The starting design was a 69-residue minibinder, modelled against nicotinamide-nucleotide amidase from Adhaeribacter.

Target sequence: MNATDLTRIVTKLRDKKLTIAFAESVTGGMLISEFVKAKGASDVLLGSIVTYAEEVKQKVLGVKKQTLKLYTAESQQVTNEMVLGLYKLLNAEMCVAVTGLSGQGASETSEKPVGTVFFSIYCKSRVEEFRQEFAQENGDIRKQAAEFIFEKIETTIDRHFERE

Starting binder sequence: MFIVEDDDGEVLLELESEDDFIEFIKKNPVLYEFFLEFMDEDDTIEDFVDFLLRFYPSEFREKIRKYLR

In silico complex, binder last:
């Protein structure tokens, strides 16, 4: 997603008086790095919290140790807990969390192959969940994840605030 | 009777009592940990159900599916 597309998202957030924040793991800060390319990003962006290690997810975002043990860090359940912790910490109107498997072979399974990414968007007191399996053949998994979630952020803004 | 519904009014779980729901939660360690942190004197069980459906839907729905199996 290019700077013009991201600027459209920023304009929508600003027009609706929404702030946005990120909780990143697999993307390593790429979501905020791409988002700041948009004109006017500073009007809506609170920040990003990169919780790469499981201990950091627990200490900073309050992810439950039991959830990490039962489901691993790369799961919808942990991603939801990251977005809940992000919301509790920053109170952004839109909070976005992401985990996934970008290219290390140690944790993939047949049910979670490399390229599996989980997303959570908190907005309007509700979490929306997404799961995608991106193909390594199509380029960097993290870049594909960023493009996907920015599109979903825009759709979420349109859906929630068109109905209000 | 205690009924858990989604936003569309679909019944996800139907139990004979609120106490039966609490027992269901107690058997699910992650949900019970949230229950202990969430509940105080001002919160209701219905408030907790709403919290789970809004903030933790995959885990809650998965445990409901396992219970009904």
């Amino acid at each position: 997603m290019n700077a013009t597309d991201l600027t459209r998202i920023v304009t929508k957030l600003r027009d609706k008086k929404l702030t946005i924040a990120f909780a990143e793991s697999v993307t390593g800060g790429m979501l905020i790095s791409e988002f700041v390319k948009a004109k006017g990003a500073s009007d809506v962006l609170l920040g990003s919290i990169v919780t790469y290690a499981e201990e950091v997810k627990q200490k900073v975002l309050g992810v439950k140790k039991q959830t990490l043990k039962l489901y691993t860090a790369e799961s919808q359940q942990v991603t939801n807990e990251m977005v809940l912790g992000l919301y509790k910490l920053l109170n952004a109107e839109m909070c976005v969390a992401v985990t996934g498997l970008s290219g290390q072979g140690a944790s993939e399974t047949s049910e979670k192959p490399v390229g599996t990414v989980f997303f959570s968007i908190y907005c309007k007191s509700r979490v929306e969940e997404f799961r995608q399996e991106f193909a390594q053949e199509n380029g960097d998994i993290r870049k594909q994840a960023a493009e996907f979630i920015f599109e979903k952020i825009e759709t979420t803004i349109d859906r929630h605030f068109e109905r209000e | 009777m205690f009924i858990v519904e989604d936003d569309d009014g679909e019944v996800l779980l139907e139990l004979e009592s609120e106490d039966d729901f609490i027992e269901f939660i107690k058997k699910n360690p992650v949900l019970y940990e949230f229950f202990l942190e969430f509940m105080d004197e001002d919160d209701t069980i219905e408030d907790f159900v709403d919290f789970l459906l809004r903030f933790y839907p995959s885990e809650f729905r998965e445990k409901i599916r396992k219970y009904l199996r």

The binder lay across a surface of helices and strands. From its second helix, Val30, Glu33, Phe34 and Glu37 covered the target's Lys64, Gln66 and Glu81. In its third helix, Phe55 nestled against target Leu84, Tyr122 and Ser125, while Arg54 paired backbone to backbone with target Val127. Its fourth helix reached target Glu129, Tyr71 and Gln77, and its loop residue Asp7 formed a salt bridge with target Arg126.

All structures and effects on binding described here are a prediction model's estimates, presumably reasonable but never measured. Each variant carried substitutions in the binder and was compared with its parent, the best design so far, called the incumbent.

## Variant 1: Pro29→His

Pro29→His left predicted binding about the same. In the second helix, proline had only grazed the target's Gln66, whereas the larger histidine rested against it. Meanwhile, binder Phe34 lost contact with target Glu81, which may have offset any benefit. The starting design remained the incumbent.

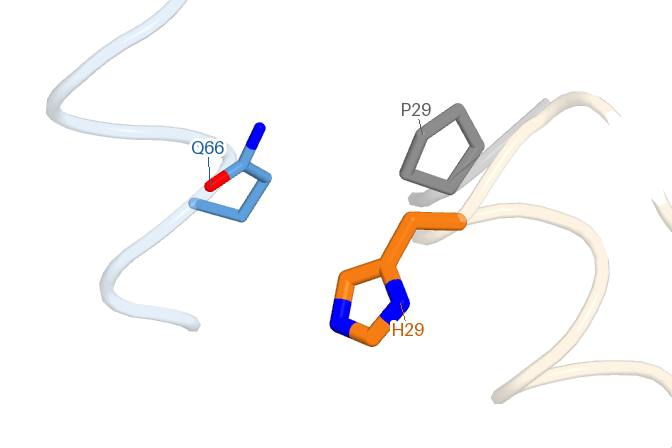
Pro29→His beside target Gln66, with the old side chain in gray, the new one in orange and the target residue in blue. Dashes in these pictures mark polar contacts in a single prediction; the discussion ignores those that don't recur across predictions.

## Variant 2: Asp42→Gly

Asp42→Gly was predicted to boost binding and was carried forward. Neither residue at this loop position touched the target steadily. Elsewhere, binder Val30, Phe55 and Glu59 gained interactions with target Thr67, Val127 and Gln77, respectively, while binder Arg54 lost a hydrogen bond to the backbone of target Ser125. Glycine's backbone freedom may have let the helices settle differently.

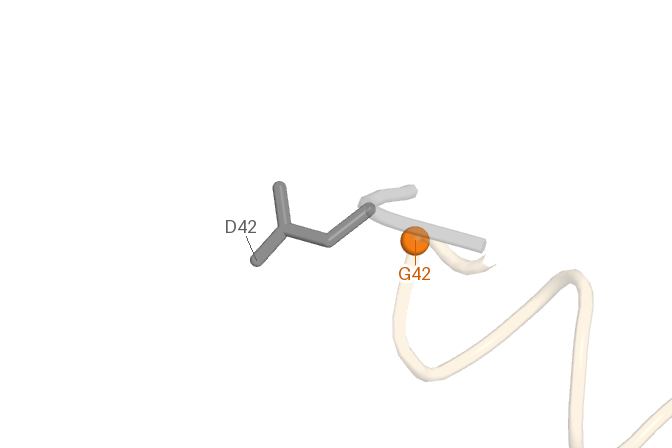
Asp42→Gly, with the old binder laid onto the new pose and no target residue near enough to draw.

## Variant 3: Phe34→Leu/Tyr56→Gln

Phe34→Leu/Tyr56→Gln came out far behind in the prediction and was discarded. Phe34 had touched target Lys64 and Glu81; Tyr56, in the loop between the third and fourth helices, had lain against target Asn80 and Glu81, hydrogen-bonding to the latter. Without these rings the binder could not be placed reliably, though either loss might have been responsible.

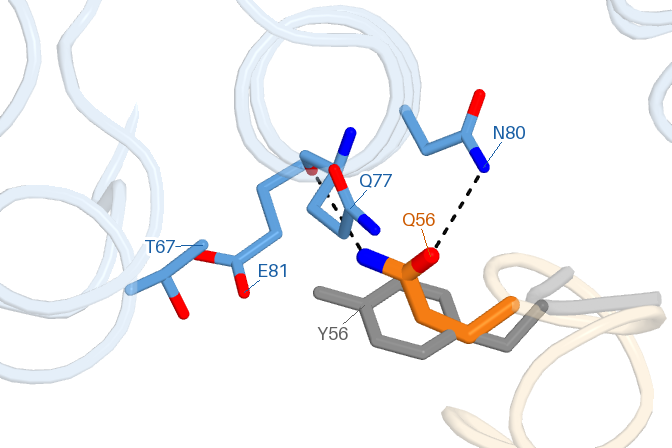
Tyr56→Gln with target Thr67, Gln77, Asn80 and Glu81.

## Variant 4: Glu59→Phe

Glu59→Phe made no appreciable difference to the prediction, so the incumbent stood. In the fourth helix, glutamate had hydrogen-bonded to target Tyr71 and Gln77; phenylalanine packed against both instead. Other contacts shifted, and binder Tyr56 lost its hydrogen bond to target Glu81. Exchanging polar bonds for ring packing appeared to be an even trade here.

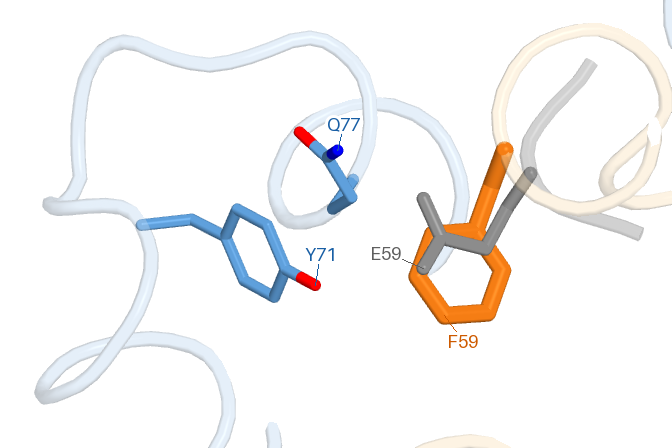
Glu59→Phe beside target Tyr71 and Gln77.

## Variant 5: Arg54→Leu

Arg54→Leu was predicted to diminish binding sharply and was rejected. Arginine had lain along target Ser125 and Arg126 while its backbone bonded to target Val127. With leucine, no dependable binding arrangement emerged. Because leucine can make the same backbone bond, the arginine side chain itself probably mattered, through its reach or charge.

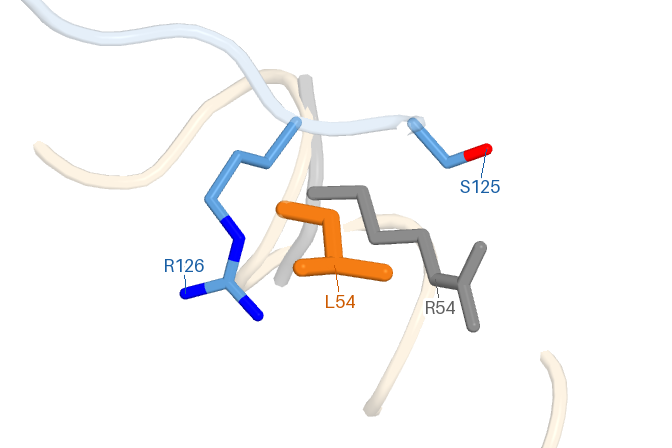
Arg54→Leu near target Ser125 and Arg126.

## Variant 6: Pro57→Arg

With Pro57→Arg, the design fell far behind the incumbent in the prediction. Proline had rested on target Glu129, and although arginine could in principle pair with that acid, the binder's placement became uncertain. Proline often suits the beginning of a helix, and its rigidity may have organized the start of the fourth.

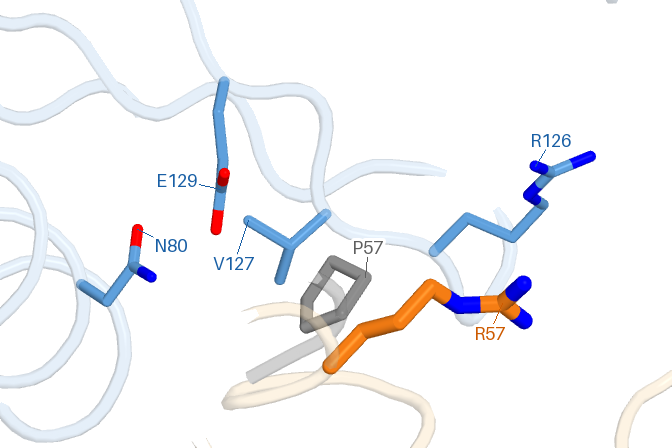
Pro57→Arg with target Asn80, Arg126, Val127 and Glu129.

## Variant 7: Glu33→Gln/Tyr56→Arg

Predicted binding was greatly diminished by Glu33→Gln/Tyr56→Arg, and neither substitution was kept. Glu33 had touched target Lys64, and Tyr56 target Asn80 and Glu81; the variant found no convincing position. Removing a negative charge near the lysine, replacing the ring with a flexible charged chain, or both could have been responsible.

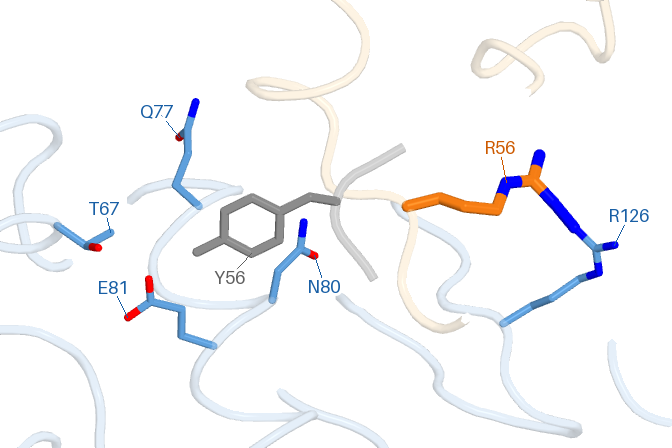
Tyr56→Arg with target Thr67, Gln77, Asn80, Glu81 and Arg126.

## Variant 8: Tyr56→Phe

Tyr56→Phe came out far ahead in the prediction and became the incumbent. Removing the hydroxyl sacrificed the hydrogen bond to target Glu81 but preserved the ring's packing against target Asn80 and Glu81. Binder Arg54 also regained its bond to the backbone of target Ser125. A hydroxyl must shed water to enter an interface, and this one may have cost more than its hydrogen bond repaid.

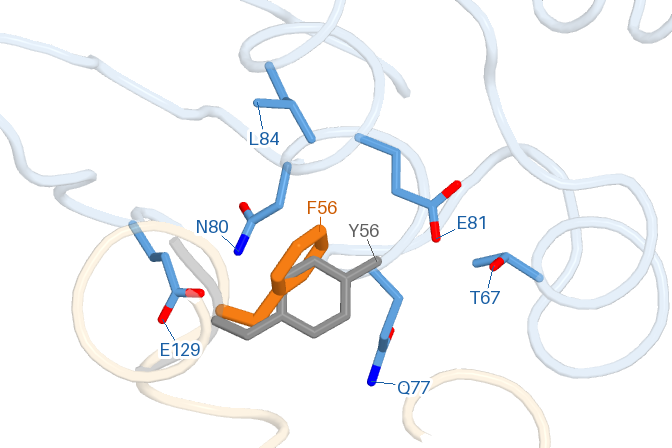
Tyr56→Phe among target residues including Gln77, Asn80, Glu81 and Leu84.

## Variant 9: Phe56→Val/Ser58→Pro

Phe56→Val/Ser58→Pro was predicted to diminish binding severely and was set aside. It removed both the ring against target Asn80 and Glu81 and the serine whose side chain and backbone had hydrogen-bonded to target Glu129. No reliable placement remained. Valine is short, and proline has neither a hydroxyl nor a backbone amide hydrogen, so either was a plausible cause.

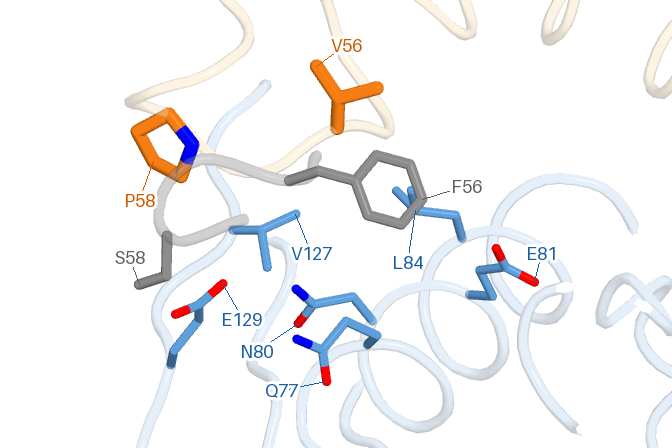
Phe56→Val/Ser58→Pro with target residues including Asn80, Glu81 and Glu129.

## Variant 10: Phe34→Met

Phe34→Met finished roughly level in the prediction, and phenylalanine stayed. The ring had contacted target Lys64 and Glu81, whereas methionine merely brushed Glu81. Binder Phe55 gained contact with target Ser125 and Arg126 as other interactions lapsed. A ring at position 34 therefore seemed dispensable in this design.

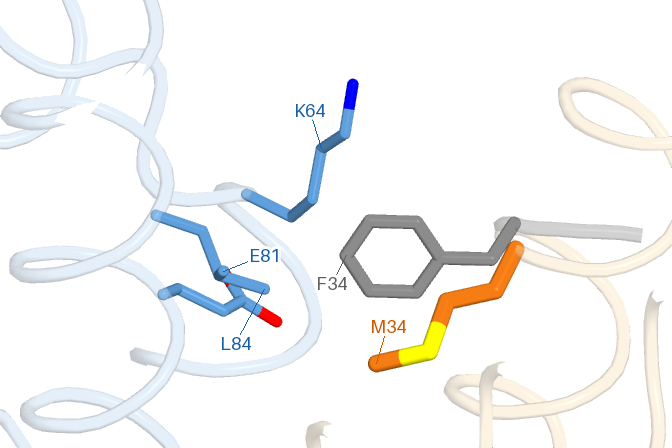
Phe34→Met near target Lys64, Glu81 and Leu84.

## Variant 11: Phe56→Asn

Phe56→Asn put the design far behind in the prediction and was dropped. Where phenylalanine had covered target Asn80 and Glu81, the small amide left the binder without a well-defined position. Although those target residues are polar, they apparently suited a broad nonpolar face better than this potential hydrogen-bonding partner.

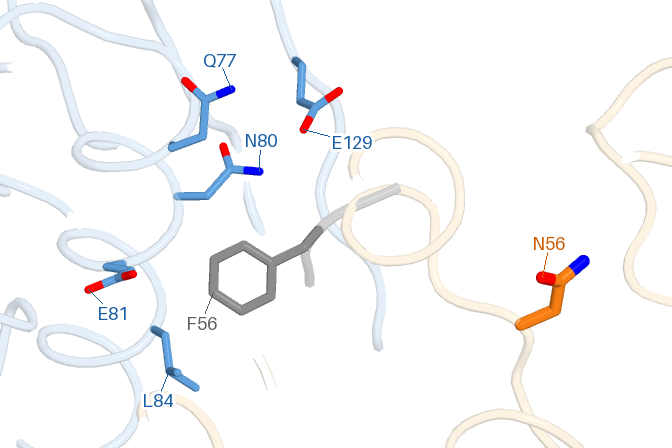
Phe56→Asn laid onto the earlier design's pose, with target Gln77, Asn80, Glu81, Leu84 and Glu129.

## Variant 12: Leu36→Glu/Glu59→Phe

Together, Leu36→Glu/Glu59→Phe were predicted to boost binding, and both entered the incumbent. Position 36, in the second helix, had no lasting target contact before or after. Phe59 again replaced hydrogen bonds to target Tyr71 and Gln77 with packing, and binder Phe56 now reached Gln77 too. Since Glu59→Phe alone had been neutral alongside Tyr56, the gain could have come from Glu36, from cooperation between Phe56 and Phe59, or from both.

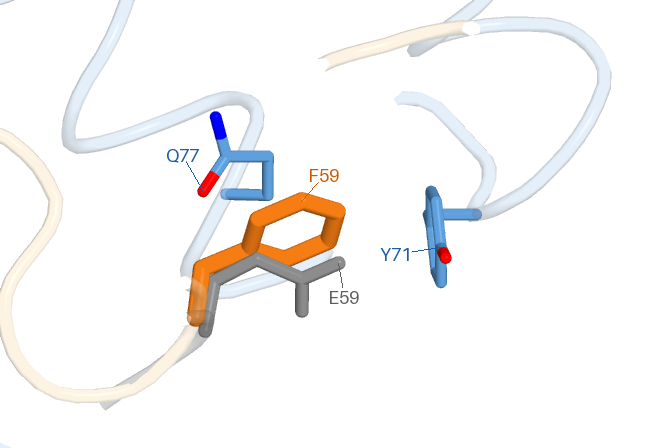
Glu59→Phe with target Tyr71 and Gln77.

## Variant 13: Asp20→Glu

The prediction was essentially unchanged by Asp20→Glu, which was not adopted. Neither side chain engaged the target from this position in the first helix. Lengthening an acid away from the interface, while keeping its charge, presumably altered little that the target encountered.

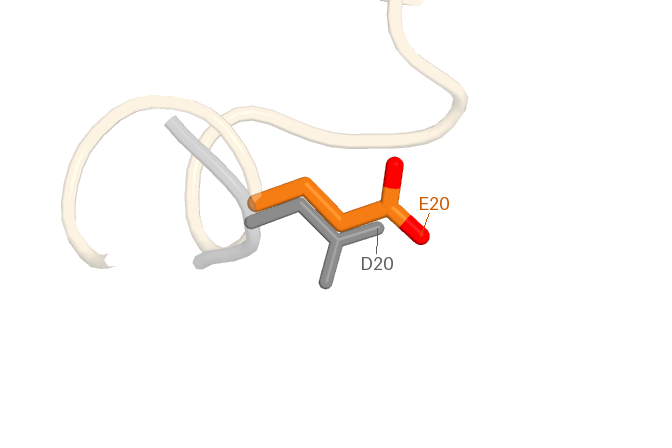
Asp20→Glu, with no target residue close enough to show.

## Variant 14: Phe55→Tyr

Phe55→Tyr was predicted to diminish binding greatly, so the incumbent held. Tyrosine kept the backbone hydrogen bond to target Asn80 and the packing against target Leu84, Tyr122 and Val127, adding Ser125. Binder Phe56 also reached target Leu84. These contacts did not explain the loss, although burying a hydroxyl in a largely hydrophobic patch may have been costly.

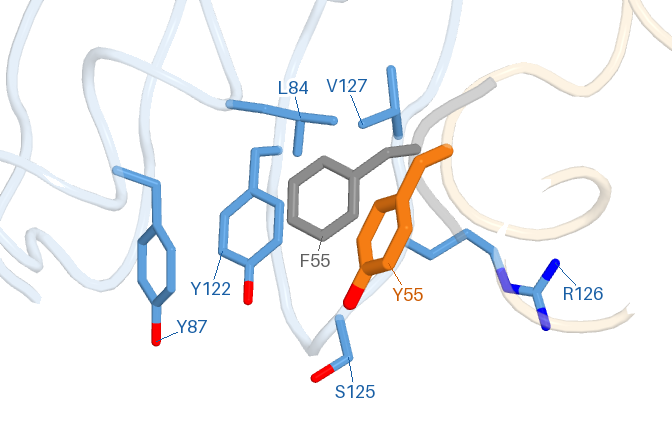
Phe55→Tyr among target Leu84, Tyr87, Tyr122, Ser125, Arg126 and Val127.

## Variant 15: Phe56→Leu/Phe59→Val

Phe56→Leu/Phe59→Val came out behind in the prediction and was not retained. Leu56 still touched target Asn80 and Glu81, and Val59 target Tyr71, but both lost target Gln77. Among other shifts, binder Phe55 lost its interactions with target Asn80 and Val127. The smaller hydrophobic residues seemed to fill the site less completely, though their separate effects were unresolved.

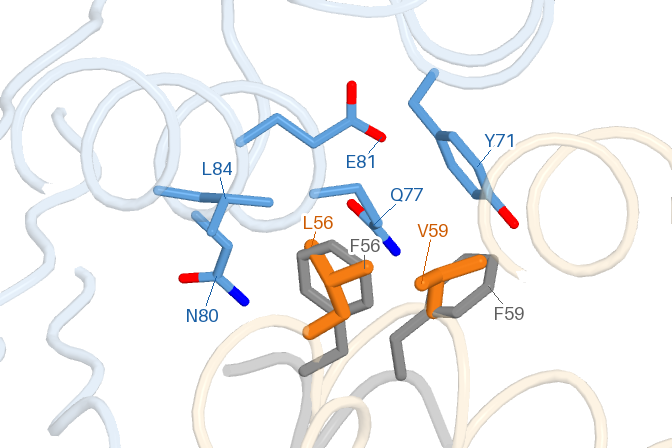
Phe56→Leu/Phe59→Val with target Tyr71, Gln77, Asn80, Glu81 and Leu84.

## Variant 16: Phe34→Tyr/Phe59→Asn

Phe34→Tyr/Phe59→Asn diminished predicted binding, leaving the incumbent in place. Tyr34 preserved the old ring's contacts and added a hydrogen bond to target Glu81. Asn59 still touched target Gln77 but exchanged packing against target Tyr71 for a hydrogen bond, while binder Phe56 lost Gln77. The new bonds apparently did not repay the lost packing, but neither substitution could be blamed alone.

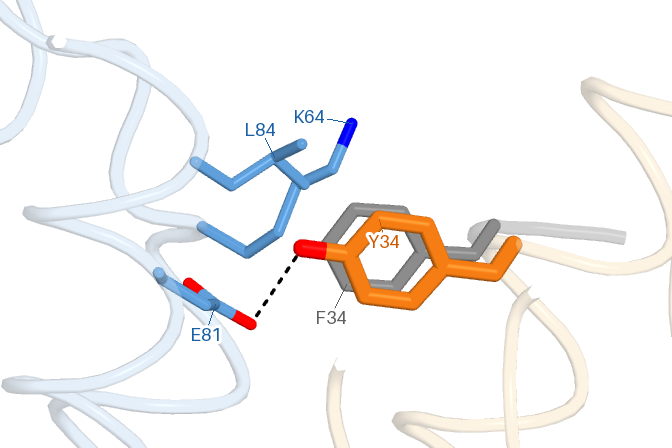
Phe34→Tyr beside target Lys64, Glu81 and Leu84.

## Variant 17: Phe51→Ile/Phe56→His

The prediction placed Phe51→Ile/Phe56→His far behind the incumbent. In the third helix, Phe51 had leaned on target Leu84, a contact isoleucine did not maintain. His56 touched target Gln77 and hydrogen-bonded to target Asn80 but lost Glu81. The binder's second helix also shed contacts with target Lys64 and Glu81 as binder Glu37 and Phe38 met target Lys88, suggesting that the paired substitutions had shifted the interface.

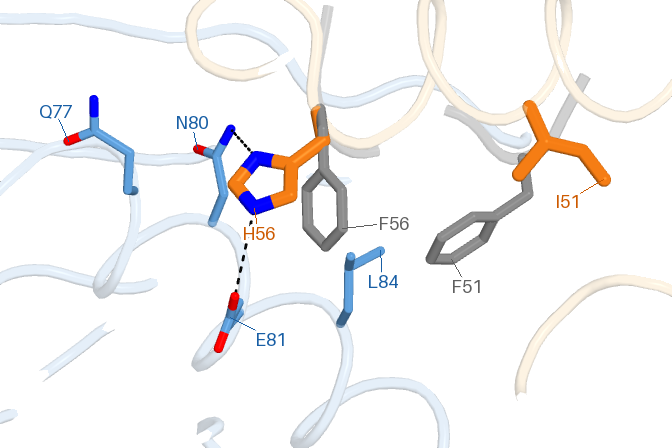
Phe51→Ile/Phe56→His with target Gln77, Asn80, Glu81 and Leu84.

## Variant 18: Ser58→Asp

Ser58→Asp was predicted to diminish binding steeply and was rejected. Serine had hydrogen-bonded to target Glu129; with aspartate, the binder could not be positioned with confidence. The likely cause was the replacement of a hydrogen-bond donor by a negative charge facing another negative charge.

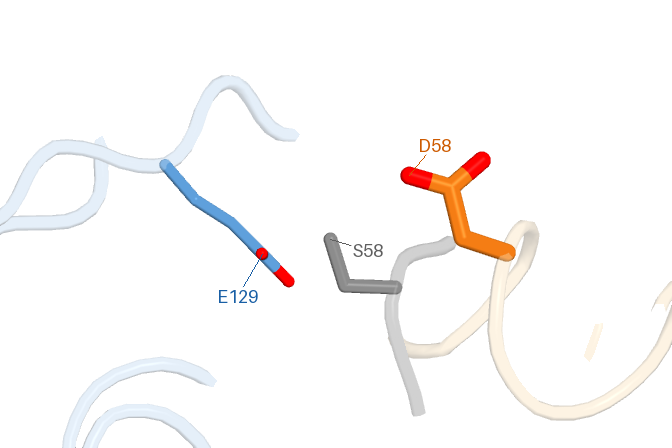
Ser58→Asp beside target Glu129.

## The resulting design and its lessons

The best design overall was variant 12, which carried Leu36→Glu/Asp42→Gly/Tyr56→Phe/Glu59→Phe. It came out far ahead of the starting design in the prediction, with a confidently modelled interface.

Final binder sequence: MFIVEDDDGEVLLELESEDDFIEFIKKNPVLYEFFEEFMDEGDTIEDFVDFLLRFFPSFFREKIRKYLR

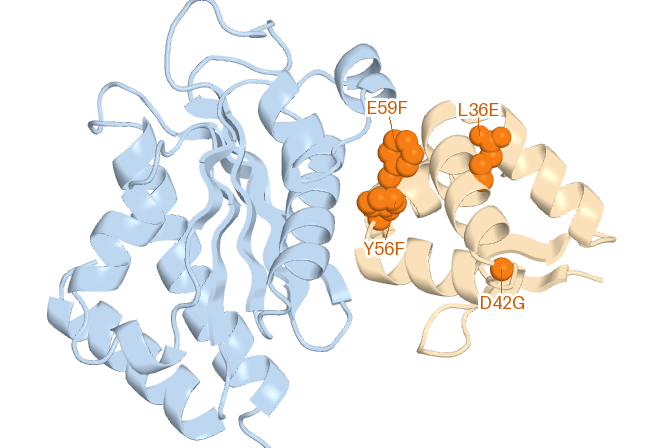
The whole final complex, with the target in pale blue, the binder in pale orange and the side chains that differ from the start as orange spheres.

The predictions favored an interface carried by binder positions 54 to 59. At its center were Phe55, against target Leu84, Tyr122 and Val127, and Phe56, against target Gln77, Asn80 and Glu81. Around them, the preferred binder residues were Arg54 beside target Ser125 and Val127, a rigid Pro57, and a small hydrogen-bond donor, Ser58, facing target Glu129. Binder position 59 accommodated glutamate or phenylalanine against target Tyr71 and Gln77, with the ring present in the best design.

Outside this core, the predictions favored glycine at binder position 42 and tolerated methionine at 34. Support for binder Glu36, and for keeping Phe51 against target Leu84, came only from paired substitutions.

The clearest choices to avoid in the binder were tyrosine at 55 or 56, asparagine at 56, leucine at 54, arginine at 57 and aspartate at 58. Every other replacement tried at 56, and valine or asparagine at 59, also fell behind, though always with a second substitution. Overall, the predictions favored plain aromatic rings at the center of this site over side chains offering additional hydrogen bonds.